Engineer: The target is a DUF721 domain-containing protein from Candidatus Yanofskybacteria, possibly a single domain of it.

Target sequence: MFKSIGIITEKRKNFFKNRITKDNSVKDAMEEFLNIFFIKEKKLFKNKITVVISGNNLIISAPNKIVANEMAMRIGELTMIFKKKNLLFDRVIIK

Starting nanobody, numbered sequentially along the chain: QVQLVESGGGLVQAGGSLRLSCAASGSISSFILMGWYRQAPGKQRELVAVIDSRGSPHYADSVEGRSTISSDNAKNTVYLQLSSLKPEDTAVYYCNAVRRDSDNPLAVYHYWGQGTQVTVSS

The two are predicted to dock like this:
């Protein structure tokens, strides 16, 4: 019984560790993206752009629709940064 | 709604070449990016090559200089030519395409093929 429970717990620990690493890699990718395309505005946006990973979906929350639209115009470049970091998603949504 | 079908995989000796094809069920001009990933046993899926809608390619360091990605809009097909193949190129190769959602321009979707096995013997 303890071995079964221990195996399940270890698998859950590895899952959460991998998720934390993926979250950090997404944050790094977003920082790189902002440095390339929004360098003058980066300080204004620093704590106002958030990312949430839900399964294989990524949700990026922008501070307003103007920023969301500007990010969407560059979504191909952001997707390339994700691909270079081996960040795989089924769906990416900007809000 | 989009189907991607890979072909061209198989067994090849080290130093040989293969051409992988990915046929899309719709116009490939509608995709922002198309490309190839691979996954070896026990490893994570990794980028091999990607091409944008303008025909501009990007290659992973591991295949740069030995691969060519290209597209044929008339056939809705993307190709990956691999040469100077090494045993470490052994993997399942997956086609990937990225398209902006037609109803929500703030969303993009990734589509994946089923994969084709490439095995490189020494």
């Amino acid at each position: 019984m303890f071995k079964s429970i221990g195996i399940i717990t270890e698998k859950r620990k590895n899952f959460f560790k991998n998720r934390i690493t993926k979250d950090n890699s997404v944050k790094d990718a977003m920082e790189e993206f902002l440095n390339i395309f929004f360098i003058k505005e980066k300080k204004l946006f620093k704590n106002k752009i958030t990312v949430v990973i839900s399964g294989n979906n990524l949700i990026i929350s922008a501070p307003n629709k103007i920023v969301a639209n500007e990010m969407a115009m560059r979504i191909g470049e952001l997707t390339m940064i994700f691909k270079k970091k081996n960040l795989l998603f089924d769906r990416v949504i900007i809000k | 709604q989009v189907q991607l079908v890979e072909s061209g995989g198989g067994l090849v000796q080290a130093g040989g070449s293969l051409r992988l094809s990915c046929a899309a069920s719709g116009s490939i001009s509608s995709f922002i990016l198309m490309g190839w990933y691979r996954q070896a046993p026990g490893k994570q899926r990794e980028l091999v090559a990607v091409i944008d809608s303008r025909g501009s390619p990007h290659y992973a360091d591991s295949v740069e200089g030995r691969s060519t990605i290209s597209s044929d809009n008339a056939k809705n097909t993307v190709y990956l030519q691999l040469s100077s193949l090494k045993p470490e190129d052994t993997a399942v190769y997956y086609c990937n395409a990225v398209r902006r959602d037609s109803d929500n321009p703030l969303a993009v979707y990734h589509y994946w093929g089923q994969g084709t096995q490439v095995t490189v013997s020494s």

Analyst: All structures and binding outcomes here are computed rather than measured.

Engineer: What does L33Y/V50I/L106V do to the nanobody?

Analyst: Predicted affinity decreases. In CDR1, Y33 keeps leucine's contacts with target T79 and K83 and adds M80 and a hydrogen bond to the G76 backbone. I50 in CDR2 touches the same residues as valine. In CDR3, V106 keeps the backbone bond to target I94 but trades side-chain contact with A68 and I94 for A72, a possible cost.

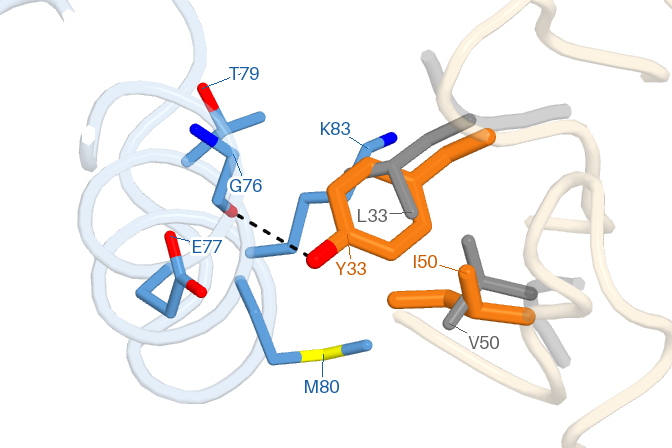
L33Y/V50I near target G76, T79, M80 and K83, with old side chains gray, new ones orange and target residues blue. Only one of the repeated predictions is pictured each time, with dashes for its possible hydrogen bonds; the text follows the consensus of the predictions, so the two can differ.

Engineer: And L106D/V108P?

Analyst: It ranks far worse, with no reliable bound structure. In the parent sequence, both positions pair backbone to backbone with a target strand, at I94 and V92. Proline lacks the amide hydrogen for such pairing, and aspartate puts charge on a nonpolar patch, so either could be responsible.

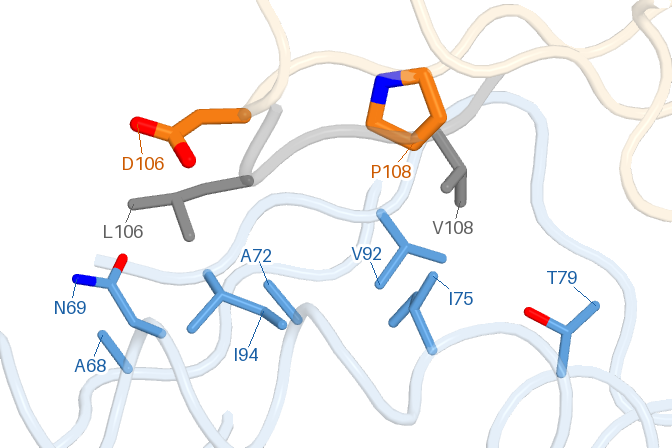
L106D/V108P laid onto the earlier design's pose, near target A68, I75, V92 and I94.

Engineer: How does V108P/H110D fare?

Analyst: It is predicted to weaken binding. P108 still touches target I75 but loses V92. D110 gains a salt bridge to target K83 while giving up F89 and the backbone bond to D90. The new charge pair apparently cannot replace the lost strand pairing.

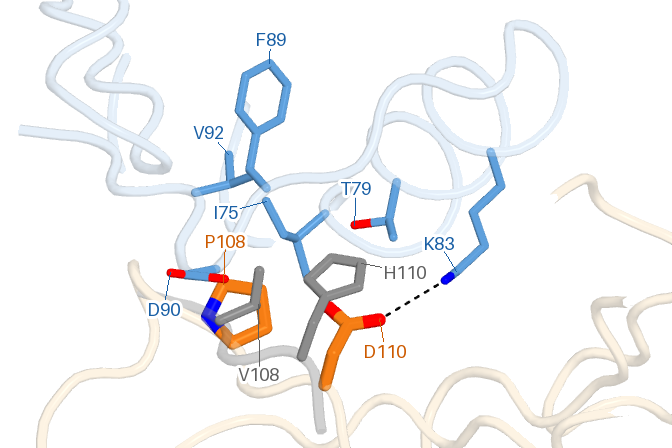
V108P/H110D with target I75, K83, F89, D90 and V92.

Engineer: What about P105A/L106S in CDR3?

Analyst: That ranks worse. Position 105 only grazes target A72 with either residue. S106 stays bonded to the target's I94 backbone but no longer reaches A68, suggesting that serine is too small to cover this patch.

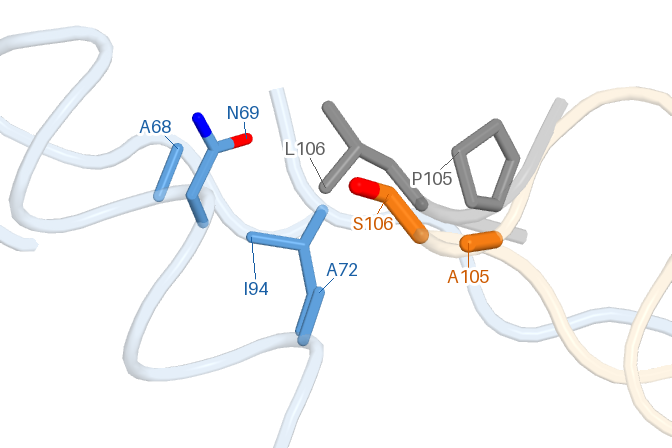
P105A/L106S beside target A68, A72 and I94.

Engineer: What happens with L33I/R100K?

Analyst: Predicted affinity falls. I33 adds target G76 and M80, and K100 preserves arginine's bond to the target's A72 backbone while touching I75. Elsewhere, nanobody L47, H58 and A107 lose contact with target K83, M80 and I93 respectively, which may outweigh those gains.

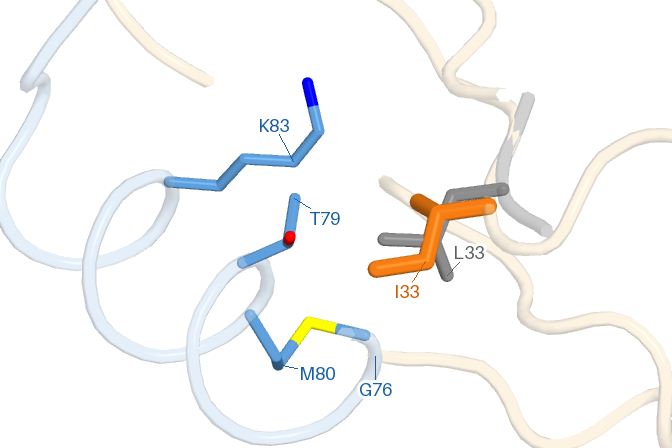
L33I with target G76, T79, M80 and K83.

Engineer: And H58F/P105D?

Analyst: The pair is predicted to be very damaging. F58 in CDR2 keeps target K84 but loses M80, while D105 skims target A72 as proline does. Such small contact changes don't explain so large a drop.

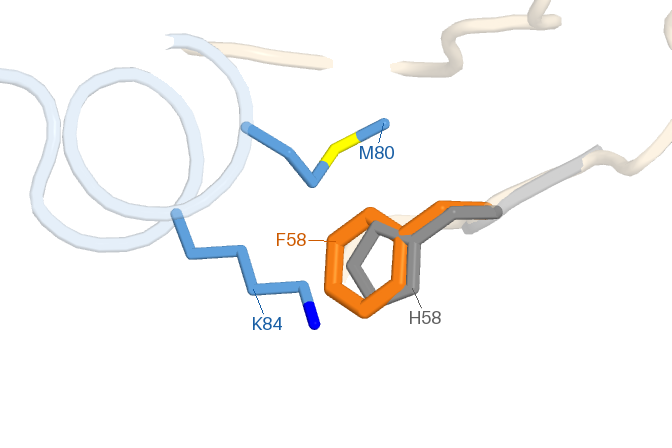
H58F beside target M80 and K84.

Engineer: How does V108E/Y109L compare?

Analyst: It ranks worse. E108 retains valine's contacts with target I75 and V92 and adds a hydrogen bond to T79, while L109 lies against target R91 as tyrosine does. Partly burying a carboxylate in valine's nonpolar site may cost more than the bond returns.

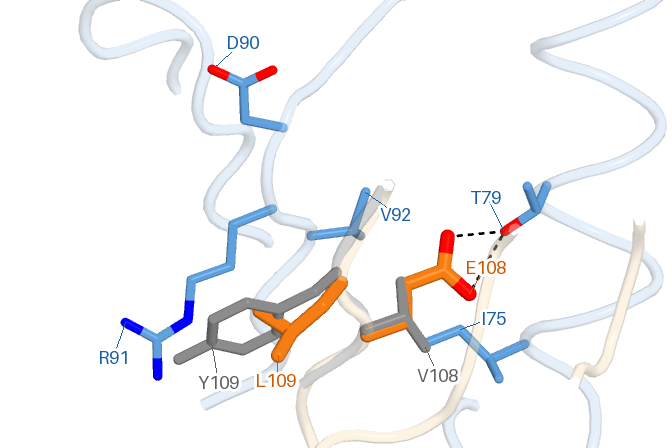
V108E/Y109L with target I75, T79, R91 and V92.

Engineer: What comes of P105K/A107E?

Analyst: Predicted affinity drops sharply, and the complex has no dependable model. In the parent sequence, A107 rests against target I93, a hydrophobic neighbor that may suit glutamate poorly. Replacing P105 could also loosen the loop.

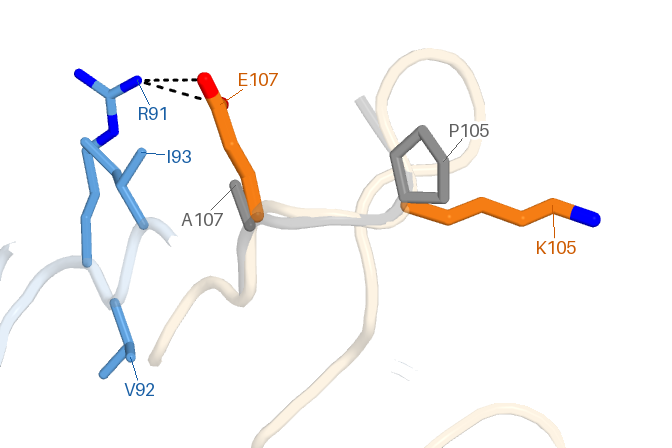
P105K/A107E near target R91, V92 and I93.

Engineer: What about H58Y/H110Y?

Analyst: This is predicted to strengthen binding, and it becomes the parent sequence. Y58 keeps histidine's contacts with target M80 and K84, and Y110 keeps F89 and the D90 backbone bond. Nanobody L33 gains target M80, while A107 loses I93. The larger rings may cover the same surfaces more fully, though neither swap can be credited alone.

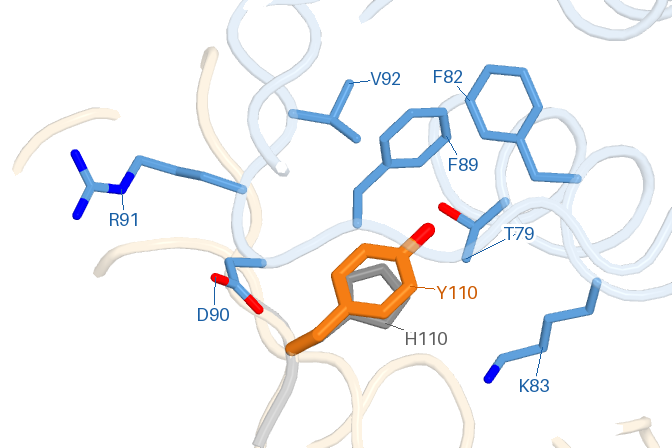
H110Y among target F82, K83, F89, D90 and V92.

Engineer: And V98H/L106R on that background?

Analyst: The ranking is about the same, so neither is kept. H98 retains target T79 and adds a hydrogen bond to K83, while R106 reaches target A68 and A72 and bonds to N69. Lost contacts may offset this: nanobody L33, R45 and V108 let go of target K83, L88 and V92 respectively.

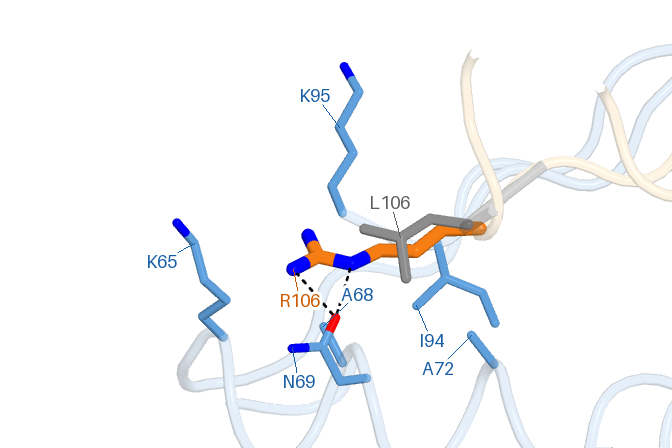
L106R with target A68, N69, A72 and I94.

Engineer: What does P105F/L106P/Y109E do?

Analyst: It ranks far worse, and its placement on the target is uncertain. Proline at 106 cannot donate a backbone hydrogen bond to target I94, a plausible cause. The variant also removes the loop's original proline and the ring lying against target R91.

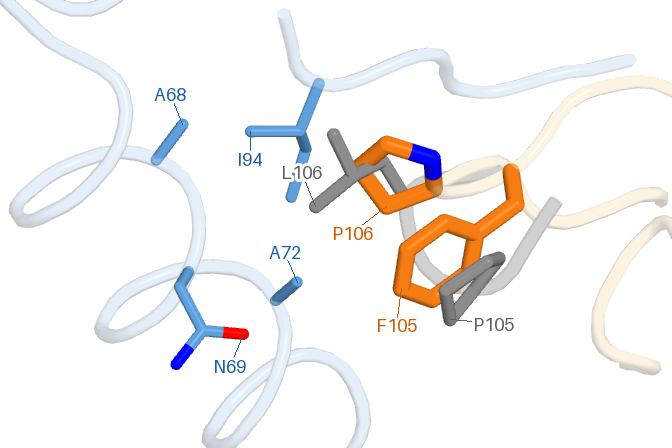
P105F/L106P near target A68, N69, A72 and I94.

Engineer: How about V50M/R100W/V108Y?

Analyst: These are predicted to weaken binding greatly, leaving no trustworthy arrangement to inspect. In the parent sequence, V50 meets target M80 and K83, R100 bonds to the A72 backbone, and V108 sits against I75 and V92. Crowding by bulkier side chains is a reasonable guess.

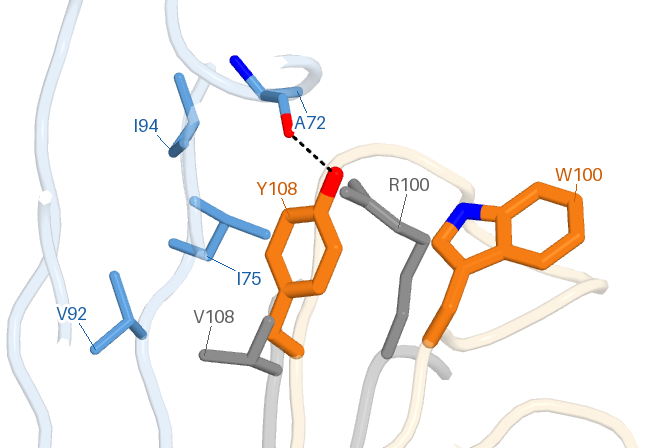
R100W/V108Y near target A72, I75, V92 and I94.

Engineer: And S102P/L106Y?

Analyst: Predicted affinity increases, and both swaps carry forward. Y106 keeps the backbone pairing with target I94, spreads across A68, N69 and A72, and hydrogen-bonds to N69. A ring with a polar tip seems suited to that mixed surface. Position 102 makes no lasting target contact either way, but proline may steady CDR3, where D101 now forms a salt bridge with target R91 and A107 regains I93.

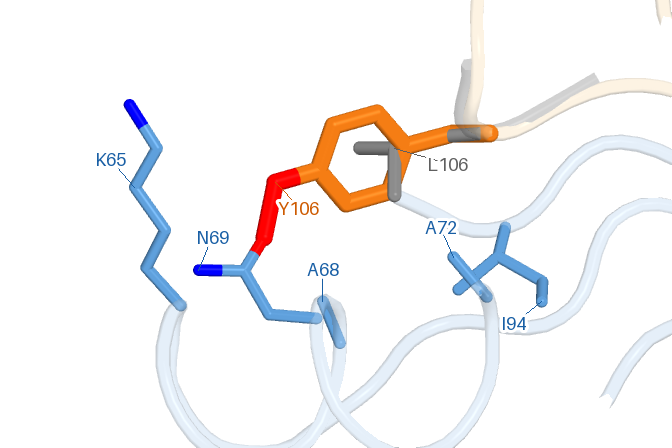
L106Y with target A68, N69, A72 and I94.

Engineer: What is the outcome for N96R/Y109D?

Analyst: It ranks far worse, without a credible bound model. In the parent sequence, N96 hydrogen-bonds to target K83, so arginine would bring bulk and like charge toward that lysine. Y109D also removes a tyrosine that now both touches and hydrogen-bonds to target R91.

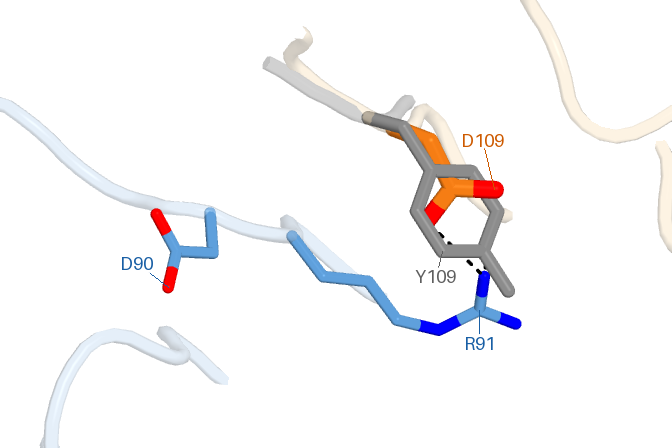
Y109D beside target D90 and R91.

Engineer: And P105R/Y110N?

Analyst: The pair is predicted to be tolerated, with no clear gain, so the parent sequence stands. R105 exchanges a glancing contact with target A72 for a hydrogen bond to N69. N110 replaces ring contact with target F89 by a bond to its backbone and stays paired with D90. That pairing may matter more than the ring.

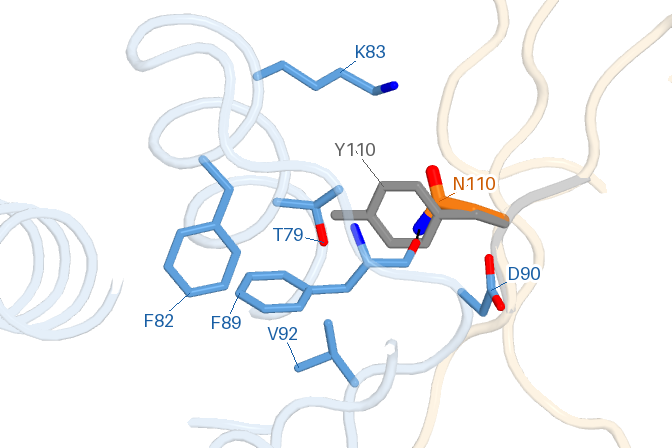
Y110N with target F82, K83, F89 and D90.

Engineer: What happens with Y58D/A107G?

Analyst: Predicted affinity decreases steeply, and no binding mode is convincing. The swaps remove the ring against target M80 and K84 and the methyl group against I93. Glycine may also make the pairing stretch of CDR3 too flexible.

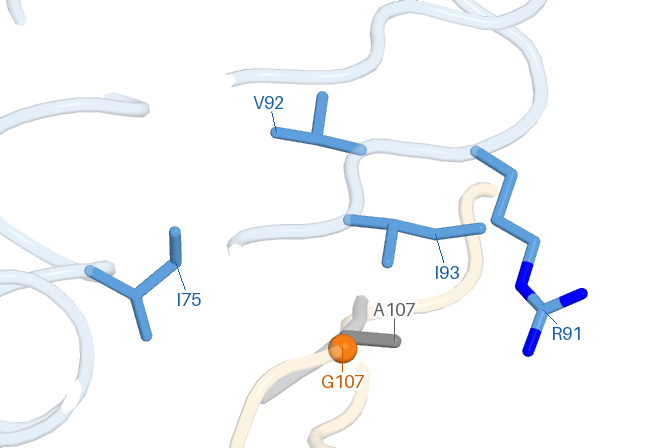
A107G near target R91, V92 and I93.

Engineer: How does I32V/Y58F/Y109L do?

Analyst: Predicted affinity is essentially unchanged, and the swaps are dropped. V32 in CDR1 settles against target G76, which isoleucine only brushes. L109 touches target R91 without tyrosine's hydrogen bond. F58 keeps target M80 and K84, so the hydroxyl looks dispensable, and the earlier H58F/P105D drop may owe more to D105 or the combination.

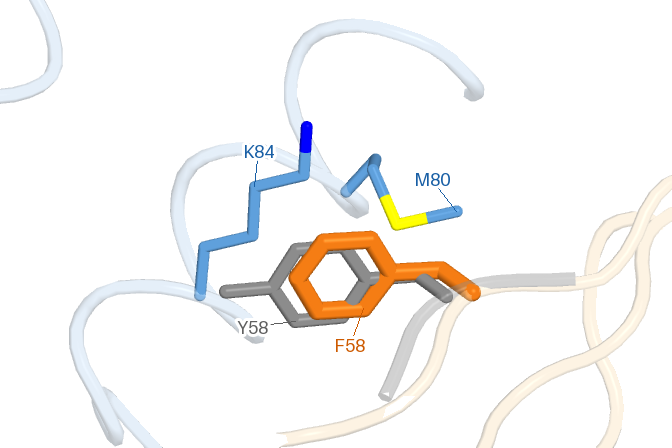
Y58F beside target M80 and K84.

Engineer: What about I32H/Y109D?

Analyst: It ranks level with the parent sequence, which stays. H32 touches target G76, and D109 replaces tyrosine's contacts with a salt bridge to R91. Since aspartate is accommodated here, N96R becomes the likelier cause of the N96R/Y109D drop.

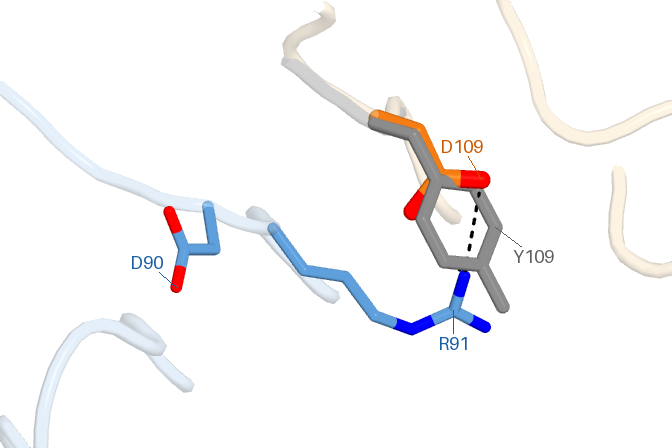
Y109D with target D90 and R91.

Engineer: And I32L/L33N/Y109N?

Analyst: This ranks better and becomes the parent sequence. N33 stays against target M80 and K83 and adds hydrogen bonds to T79 and K83, polar groups that leucine cannot satisfy. L32 rests on target G76, and N109 keeps a hydrogen bond to R91 without the ring contact. Nanobody Y37 gains target K83 as V50 loses it. N33 is an appealing explanation, but it is not isolated.

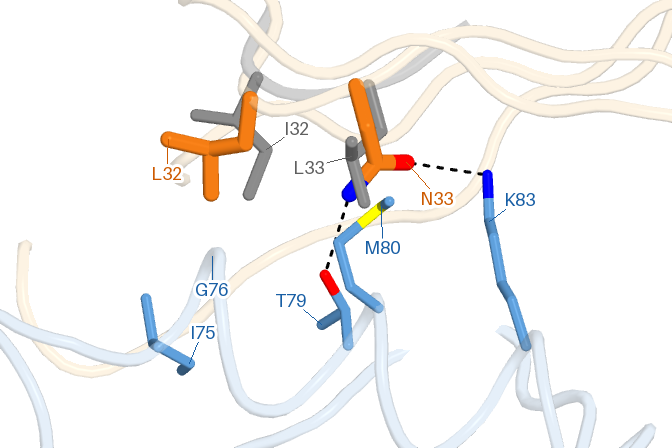
I32L/L33N with target G76, T79, M80 and K83.

Engineer: Which design is best overall?

Analyst: The one carrying I32L/L33N/H58Y/S102P/L106Y/Y109N/H110Y. It ranks far better than the start, and its predicted interface is confident.

Final sequence: QVQLVESGGGLVQAGGSLRLSCAASGSISSFLNMGWYRQAPGKQRELVAVIDSRGSPYYADSVEGRSTISSDNAKNTVYLQLSSLKPEDTAVYYCNAVRRDPDNPYAVNYYWGQGTQVTVSS

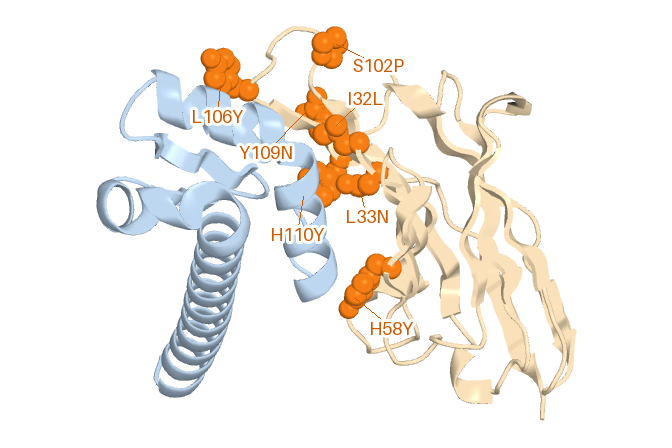
The whole final complex, target pale blue and binder pale orange, with side chains that differ from the start as orange spheres.

Engineer: What does this target want from a binder?

Analyst: The predictions favor a CDR3 whose backbone at 106, 108 and 110 pairs with target I94, V92 and D90. Along it, they favor a large residue with a polar tip at 106, alanine at 107 against target I93, and compact, nonpolar valine at 108. Tyrosine suits 110, although asparagine is tolerated. Position 109 accepts varied side chains facing target R91, which also forms a salt bridge with nanobody D101.

Against the target's helix, they favor small polar partners for K83, namely N33 and N96, and an aromatic ring at 58 beside K84. Framework Y37, R45, L47 and W112 complete the modelled surface around target K83 and L88.

They disfavor proline at 106 or 108, small residues at 106, charge or bulk at 108, arginine at 96, and replacing A107. Every variant combines swaps, so these preferences remain inferences.